# Fitting a minibinder to a family 2 glycosyl transferase

How does a small protein hold a surface that is partly greasy and partly polar? This site on a family 2 glycosyl transferase from Sphingobacteriaceae mixes leucine, isoleucine, methionine and aromatic side chains with histidine, lysine and arginine, across helices and a C-terminal tail. A binder has to cover nonpolar atoms without crowding them or stranding a charge. All structures and outcomes here come from a prediction model, and none has been measured in an assay.

Target: MNKQNPLISCICITRERPLFLQRTIACFMRQEYQNRELVISYPDNDLPTKNLLDHMEKIFANKFLRIERPVFETLGMARNKAIELAKGEFICIWDDDDFHNSHRLSHQYNVIKDGPFKASILANVLIYDAEGKETYYSCQRGWEGSLLCEKEILLKKKYLDSNKNEWNALLFFLSSGNVLYYITEMPHLYVYVYHSDNTMASSLFEHFLLQSIPIEENDNKSIQKSISLDQYLKTDL

Starting binder, 70 residues: SIKLTEEVLNEAEGLVRVDVSVENLSDDEAKLLALFVVHKLMTENPRYEEFLSSSRSEDGDIISLRFRKR

Structure prediction before any mutation:
Amino acid sequence: MNKQNPLISCICITRERPLFLQRTIACFMRQEYQNRELVISYPDNDLPTKNLLDHMEKIFANKFLRIERPVFETLGMARNKAIELAKGEFICIWDDDDFHNSHRLSHQYNVIKDGPFKASILANVLIYDAEGKETYYSCQRGWEGSLLCEKEILLKKKYLDSNKNEWNALLFFLSSGNVLYYITEMPHLYVYVYHSDNTMASSLFEHFLLQSIPIEENDNKSIQKSISLDQYLKTDL
Amino acid sequence: SIKLTEEVLNEAEGLVRVDVSVENLSDDEAKLLALFVVHKLMTENPRYEEFLSSSRSEDGDIISLRFRKR
């Protein structure tokens, strides 16, 4: 019997970036896939994030779970704890500084429902270089920030207790088990936004760009409009 | 530009209502705009000391945001 519309928990680990967080919340609220929740983990000393979420609770019906974490907790452990508390049958990584297309959840779930795969990942994404204002069609690889995976698998094979490469063992495990579906040629589902505060080293970013192709300017302008934070910064009083 | 109006509800208590036009927006889009307005107002103008509540008009075209403002 096919299960329709299982709960998907989007896991967002954030710190002191409320403007980026607003965009990623908007991306979550705009998803076509209806049975979803947002889990937001932030440090216990992060007052700007706390204030934004307090305001959100006064405006929205409950579609999210808040986790205050110790300041010293690593990215991998923060993800593991958020996954344990998530209520969804499936987990989707939801980085705070990236842009998630409104069809991301539905497409990534649809390719694995009713089949042998337990997880999906994007093999191509768009890469936006914020300094150069240029968008690239990425090289083909498993883009780890795009993982959608059964919760049960993530409860057994966890992220490493690390701020870097925390996903390496997990991704290898999923690939080796032949349970990971790679989605090619749909890079628009996810825009990786490169900026000065990314955890990715600039040399690694340059390496990926050398293997990526600039997209056409009209499409680049469309991406710039979609990810722009300026659309949220204007008021007329 | 976002269309806002402000009305004093109680001058002695510092209570104001900021009305946000959300005509032709889905419920989710209207709430996202409201959250954005709250964050921007309080970040850019310290006179908005506390966000108190939101409500939606009967016809659905307005979200009202209530603040304490010094």
């Amino acid at each position: 019997m096919n299960k329709q519309n299982p709960l998907i928990s989007c896991i967002c680990i954030t710190r002191e970036r409320p403007l980026f967080l607003q965009r990623t919340i908007a991306c979550f609220m705009r998803q076509e896939y209806q049975n979803r929740e947002l889990v937001i983990s932030y440090p216990d000393n992060d007052l700007p994030t706390k204030n934004l979420l307090d305001h959100m609770e006064k405006i929205f019906a409950n579609k999210f779970l808040r986790i205050e974490r110790p300041v010293f907790e690593t990215l991998g452990m923060a993800r593991n704890k958020a996954i344990e508390l998530a209520k969804g049958e499936f987990i989707c990584i939801w980085d705070d500084d990236d842009f998630h297309n409104s069809h991301r959840l539905s497409h990534q779930y649809n390719v694995i429902k009713d089949g042998p795969f337990k997880a999906s990942i994007l093999a191509n994404v768009l890469i936006y270089d914020a300094e150069g204002k240029e968008t690239y069609y990425s090289c083909q690889r498993g883009w780890e920030g795009s993982l959608l995976c059964e919760k049960e698998i993530l409860l057994k094979k966890k992220y490493l207790d690390s701020n870097k490469n925390e996903w390496n063992a997990l991704l290898f495990f999923l690939s080796s088990g032949n349970v990971l579906y790679y989605i090619t040629e749909m890079p628009h589902l996810y825009v990786y936004v490169y900026h000065s505060d990314n955890t990715m080293a600039s040399s690694l970013f340059e390496h990926f760009l050398l293997q990526s192709i600039p997209i056409e300017e009209n499409d680049n302008k469309s991406i710039q409009k979609s990810i722009s934070l300026d659309q949220y910064l204007k008021t007329d009083l | 530009s976002i269309k806002l109006t402000e009305e004093v509800l109680n001058e002695a208590e510092g209570l104001v209502r900021v009305d946000v036009s959300v005509e032709n927006l889905s419920d989710d889009e209207a709430k996202l705009l409201a959250l954005f307005v709250v964050h921007k107002l309080m970040t850019e103008n310290p006179r908005y000391e506390e966000f108190l509540s939101s409500s939606r008009s009967e016809d659905g075209d307005i979200i009202s945001l209530r603040f304490r403002k010094r």

The binder presents its first helix to the site, flanked by its N-terminus and third strand. Each step alters the parent sequence, meaning the best design so far. Substitutions are always in the binder, and target residues are identified as such.

## Step 1: p.Leu4Ile + p.Phe36Ala

What follows from swapping a strand leucine for its isomer and removing a ring from the helix? The predicted effect is positive, and this becomes the parent sequence. Ile4 meets target Leu237 as leucine did. Ala36 keeps target Tyr232 but gives up target Gln231, while Ser54 loses its hydrogen bond to the backbone of target Lys58. A small residue may let the helix settle better, though neither substitution can be credited alone.

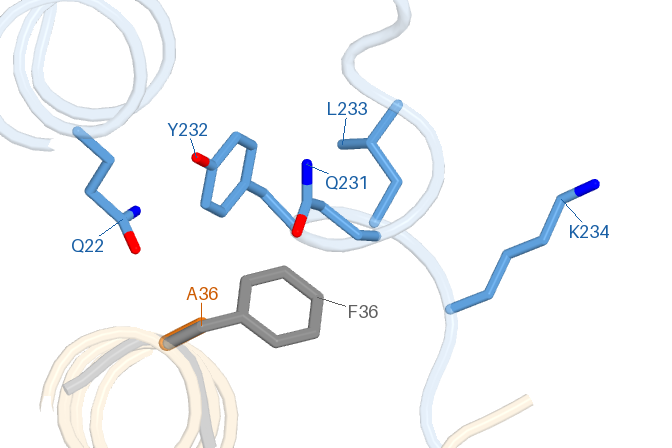
p.Phe36Ala near target Gln231 and Tyr232, with the old side chain gray, the new one orange and target residues blue. Dashes in these pictures mark polar contacts in a single prediction; the description keeps to bonds found in a majority of the models.

## Step 2: p.Ser1Ile + p.Phe51Tyr

How does the binder fare when one hydroxyl leaves the N-terminus and another appears on the third strand? It is less likely to bind, by the model, so the parent sequence stays. Ile1 rests against target Asp236 but cannot replace the serine's hydrogen bond. Tyr51 retains phenylalanine's contacts with target His55, Lys58 and Ile59, and His39 loses target Pro18. The missing bond is a plausible cost, but the tyrosine may contribute.

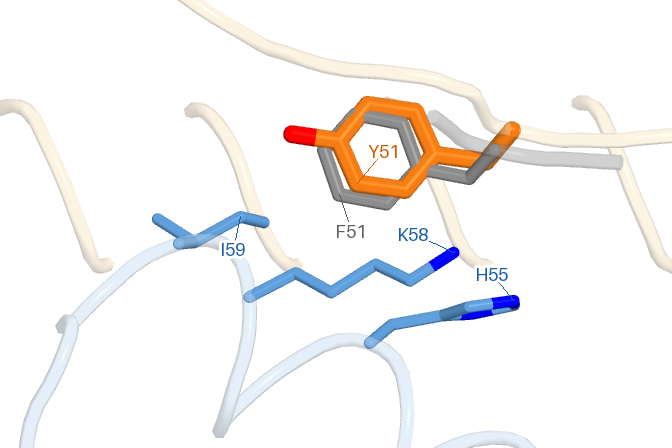
p.Phe51Tyr beside target His55, Lys58 and Ile59.

## Step 3: p.Ala34Gln

What does a longer, polar side chain do at helix position 34? It is computed to be strongly unfavorable and is dropped. Alanine's methyl group lies against target Ile59; with glutamine, the model cannot place the binder reliably. There is probably little room here, and isoleucine offers an amide no partner.

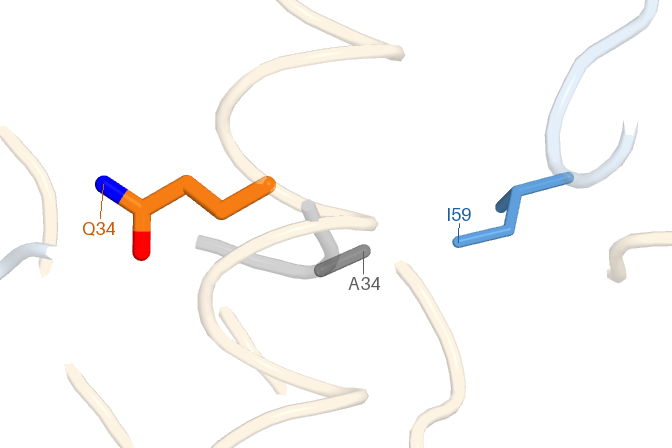
p.Ala34Gln next to target Ile59.

## Step 4: p.Ile2Val + p.Leu32Ile

Do two conservative aliphatic exchanges matter? They are predicted to be harmless but bring no gain, and are not kept. Ile2 contacts target Thr235 and shares a backbone hydrogen bond with target Asp236, whereas Val2 only grazes the tail. Helix residue 32 keeps target Ala26 and Met29, exchanging target Phe60 for Arg30. Lys40 also loses target Lys234. These particular contacts appear to have some slack.

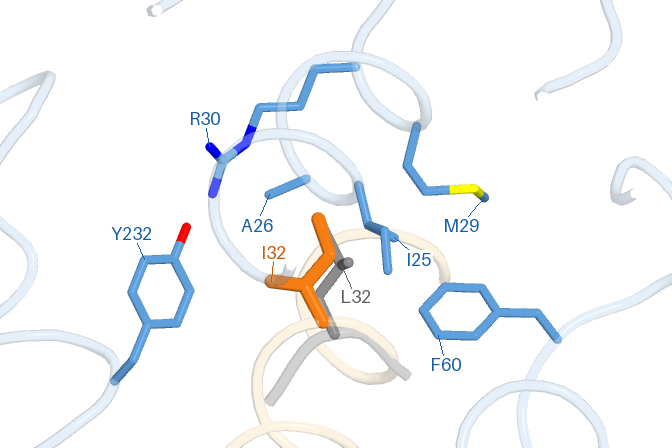
p.Leu32Ile among target Ala26, Met29, Arg30 and Phe60.

## Step 5: p.Leu35Gly

What happens when a mid-helix side chain disappears? The predicted effect is strongly negative, and leucine stays. Leu35 reaches target Leu52, His55, Met56 and Ile59, while glycine merely brushes the last two. Small gains elsewhere come with losses, including the bond from Ser1 to target Asp236. Glycine likely leaves a hydrophobic hollow unfilled and may also loosen the helix.

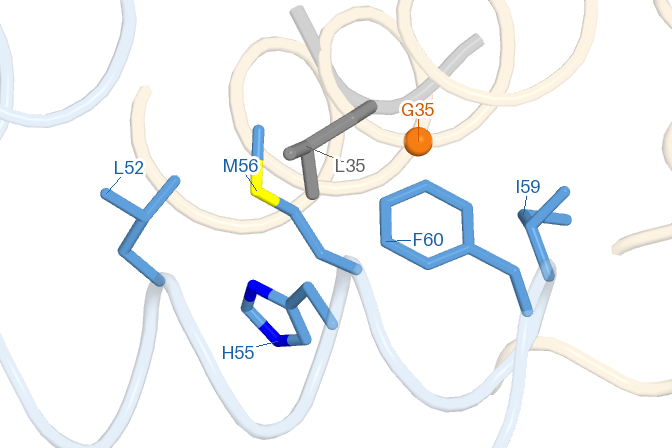
p.Leu35Gly facing target Leu52, His55, Met56 and Ile59.

## Step 6: p.Ala36Arg

How is a long cation received at helix position 36? It is predicted to be very harmful, so alanine remains. Arginine contacts target Gln231 instead of Tyr232, and the binder sits differently. Ser54 regains its bond to target Lys58, but Ser1, Ile2 and Ile4 lose contacts with target Asp236, Thr235 and Leu237, respectively. Accommodating arginine seems to pull the N-terminus off the target's tail.

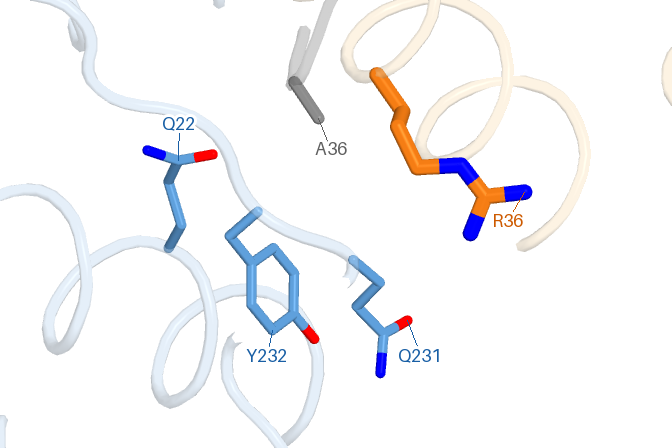
p.Ala36Arg near target Gln22, Gln231 and Tyr232.

## Step 7: p.Leu41Tyr

What changes if a phenol replaces the leucine at helix position 41? Binding becomes much less likely, by the model, and the variant is set aside. Both side chains contact target Leu237, but with tyrosine the neighboring Lys40 loses target Lys234 and its hydrogen bond to the backbone of target Leu233. The larger ring may nudge the tail out of position.

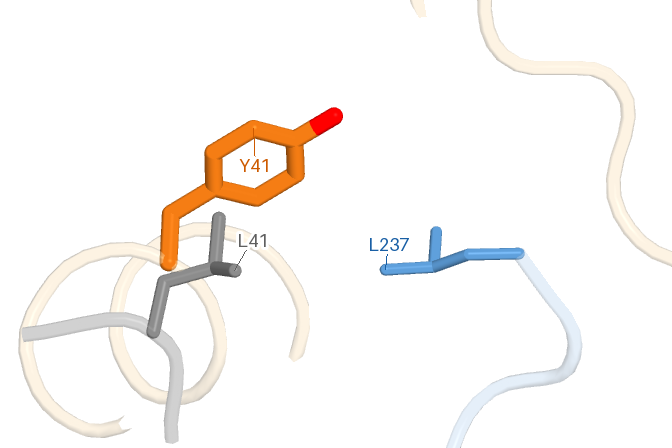
p.Leu41Tyr beside target Leu237.

## Step 8: p.Asp28Arg + p.Glu44Lys

What comes of turning two acidic helix residues basic? The pair is computed to be highly unfavorable and is discarded. In the parent sequence, Asp28 lies against target Met29 and Glu44 has no consistent partner; the variant has no dependable placement. Repulsion from target Arg30, which forms a salt bridge with binder Glu29, is one possibility, but the two charge reversals cannot be separated.

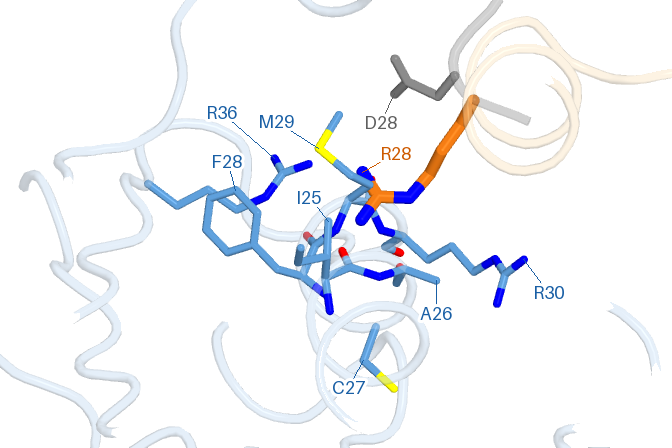
p.Asp28Arg near target Met29 and Arg30, with the variant laid onto the earlier design's pose.

## Step 9: p.Ala36Gln + p.Phe51Gln

How do amides compare with a helix methyl group and a strand ring? The predicted effect is sharply negative, leaving the parent sequence unchanged. Ala36 contacts target Tyr232, and Phe51 covers target His55, Lys58 and Ile59. With both glutamines, the binder's position becomes uncertain. Lost aromatic coverage or a long polar group at 36 could each be responsible.

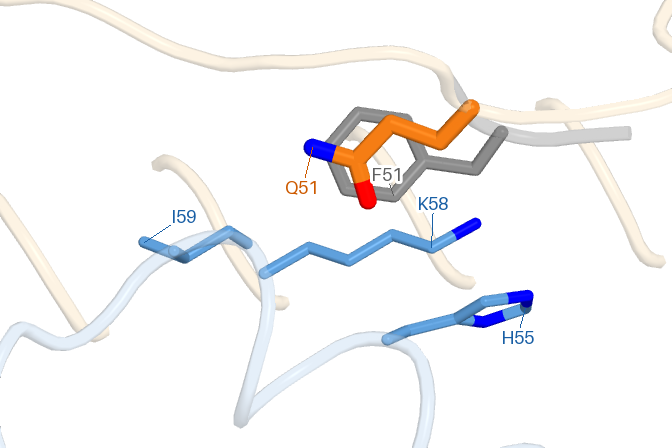
p.Phe51Gln beside target His55, Lys58 and Ile59.

## Step 10: p.Ile4Arg + p.Glu50Asp

What is the effect of adding a charge to the first strand and shortening an acid on the third? The pair is computed to be neutral and is not carried forward. Arg4 only skims target Leu237, which isoleucine met squarely, and neither acid at 50 engages the target consistently. Close hydrophobic contact from position 4 thus seems dispensable.

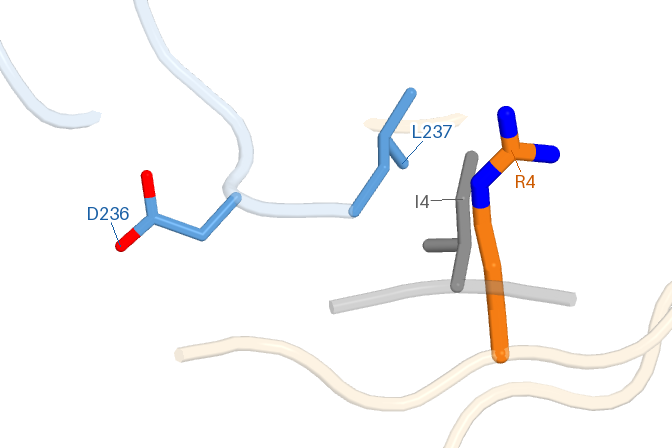
p.Ile4Arg near target Asp236 and Leu237.

## Step 11: p.Ser54Arg

What does arginine do on the third strand? It is predicted to be very harmful, and serine is retained. Ser54 makes only glancing contact with target Lys58 and Ile59, yet the variant cannot be positioned with confidence. That faint contact explains little, although a new positive charge near the target's lysine could be repulsive.

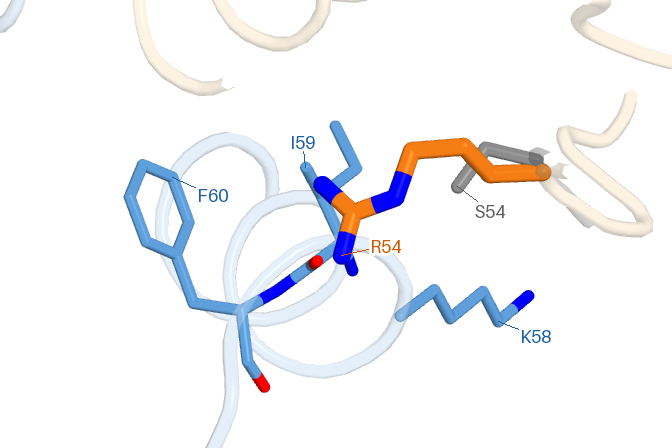
p.Ser54Arg near target Lys58, Ile59 and Phe60, with the variant laid onto the earlier design's pose.

## Step 12: p.Ala34Val + p.Leu35Tyr

How does the site respond when adjacent helix residues both grow? The binder is far less likely to bind, by the model, and neither substitution is kept. Ala34 and Leu35 share target Ile59, with the leucine also reaching target Leu52, His55 and Met56. The variant yields no trustworthy arrangement. Crowding is a reasonable inference, from either residue or both.

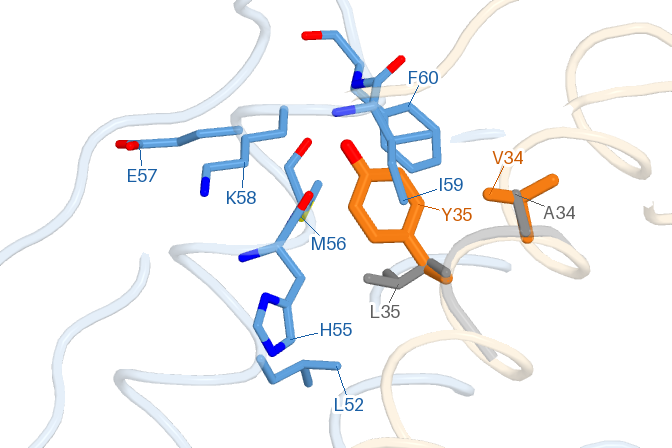
p.Ala34Val + p.Leu35Tyr facing target Leu52, His55, Met56 and Ile59, with the variant laid onto the earlier design's pose.

## Step 13: p.Lys40Arg + p.Met42Thr + p.Ser54Tyr

What results from two helix substitutions and a new ring on the third strand? The combination is computed to be favorable and becomes the parent sequence. Arg40 keeps target Thr235, though lysine's contacts with target Leu233 and Lys234, including the hydrogen bond, are absent here. Thr42 meets target His55 as methionine did. Tyr54 lies against target Ile59, which serine hardly reached. That added coverage may help, but no substitution is tested alone.

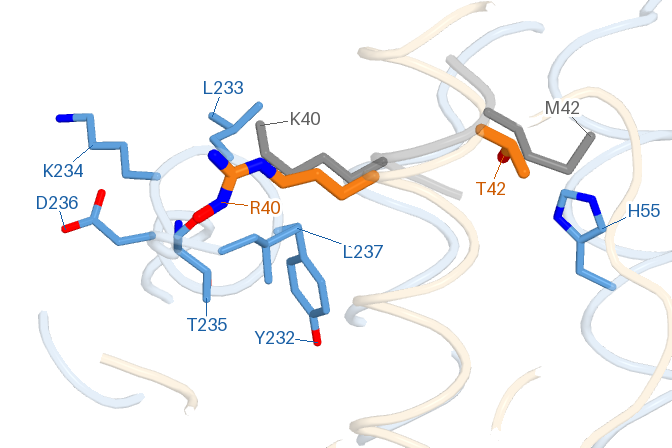
p.Lys40Arg + p.Met42Thr with target His55, Leu233, Lys234 and Thr235.

## Step 14: p.Leu35Ala + p.Val38Ile + p.Glu50Leu

What if helix position 35 shrinks while 38 grows and strand position 50 turns nonpolar? The predicted effect is strongly negative, so the parent sequence stands. Beforehand, Leu35 spans target Leu52, His55, Met56, Ile59 and Phe60, Val38 meets target His55, and Glu50 grazes target Lys58. Afterward, the model finds no convincing fit. The glycine result makes the loss of leucine the leading suspect, without clearing the other substitutions.

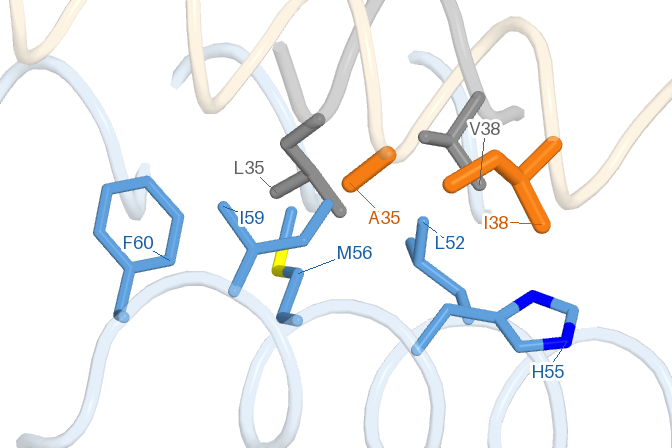
p.Leu35Ala + p.Val38Ile facing target Leu52, His55, Met56, Ile59 and Phe60.

## Step 15: p.Leu32Trp

How does an indole fare at helix position 32? It is predicted to be harmless, with no real advantage, and leucine stays. Tryptophan keeps target Ala26 and Phe60, trading target Ile25 and Met29 for Gln22, Met56 and Tyr232. Leu33 and Leu35 gain contacts, but Asp28 loses target Met29, His39 loses target Leu52, and the salt bridge from Glu29 to target Arg30 breaks. Gains and losses appear to cancel.

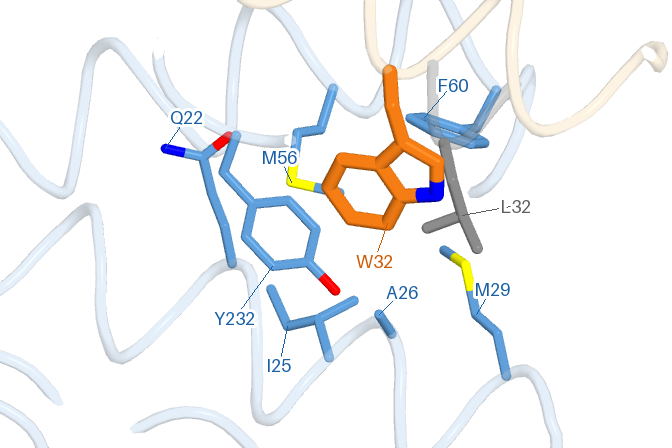
p.Leu32Trp among target Gln22, Ala26, Met29, Met56, Phe60 and Tyr232.

## Step 16: p.His39Gln

What does an amide do in place of an imidazole on the helix? This substitution is predicted to be helpful and joins the parent sequence. Gln39 gives up target Pro18, retains target Gln22 and Leu52, and adds a hydrogen bond to target His55. The flexible amide probably reaches a bonding geometry that the ring cannot.

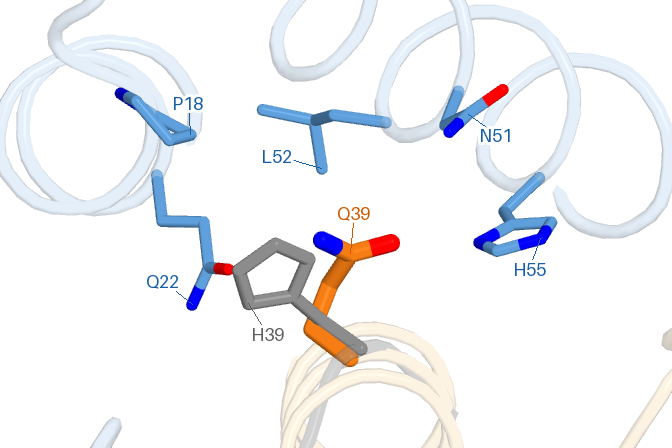
p.His39Gln near target Pro18, Gln22, Leu52 and His55.

## Step 17: p.Ile2Lys + p.Lys3Tyr

What follows from a lysine in the N-terminal loop and a tyrosine starting the first strand? The predicted effect is negligible, and the pair is not adopted. Lys2 loses isoleucine's backbone hydrogen bond with target Asp236 and finds no lasting partner. Tyr3 brushes target Leu237, where lysine had no regular contact. Again, the bond at position 2 appears expendable.

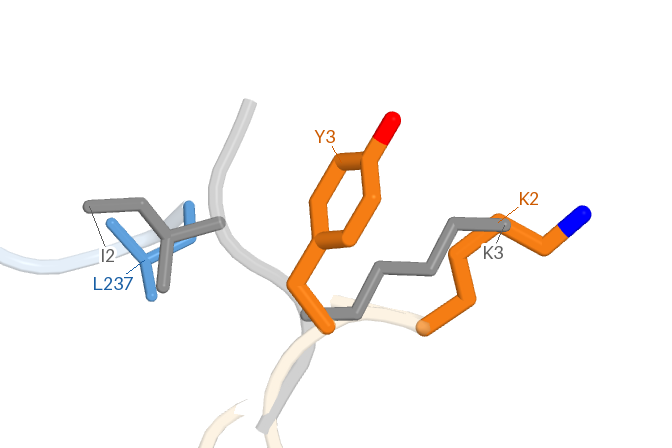
p.Ile2Lys + p.Lys3Tyr near target Leu237, with the old binder laid onto the new pose.

## The resulting design

The best design comes from step 16 and carries p.Leu4Ile + p.Phe36Ala + p.His39Gln + p.Lys40Arg + p.Met42Thr + p.Ser54Tyr. By the model, it is far more likely to bind than the starting binder. Its interface is confidently predicted, and here Arg40 does hydrogen-bond to the backbone of target Leu233.

Final binder: SIKITEEVLNEAEGLVRVDVSVENLSDDEAKLLALAVVQRLTTENPRYEEFLSYSRSEDGDIISLRFRKR

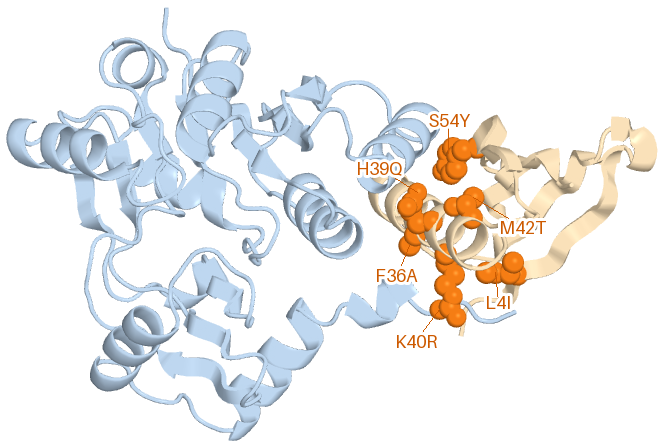
The whole final complex, with the target pale blue, the binder pale orange and side chains that differ from the start as orange spheres.

## What this target wants from a binder

The predictions favor a closely fitted hydrophobic center. Binder Leu35 fills the patch formed by target Leu52, His55, Met56, Ile59 and Phe60, and every variant replacing it fares much worse. Around it, they favor small side chains at 34 and 36, leucine at 41 against target Leu237, and Gln39 bonding to target His55, the only improvement traced to a single substitution.

The best design also holds the target's tail with Ser1 and Arg40, meets target His55 with Val38 and Thr42, and covers target Ile59 with the rings of Phe51 and Tyr54, though their separate contributions are unresolved. Position 32 accepts nonpolar side chains of varied size, and positions 2 to 4 appear tolerant.

The predictions argue against glycine at 35, glutamine at 34, tyrosine at 41, arginine at 36 or 54, and making 28 and 44 basic together.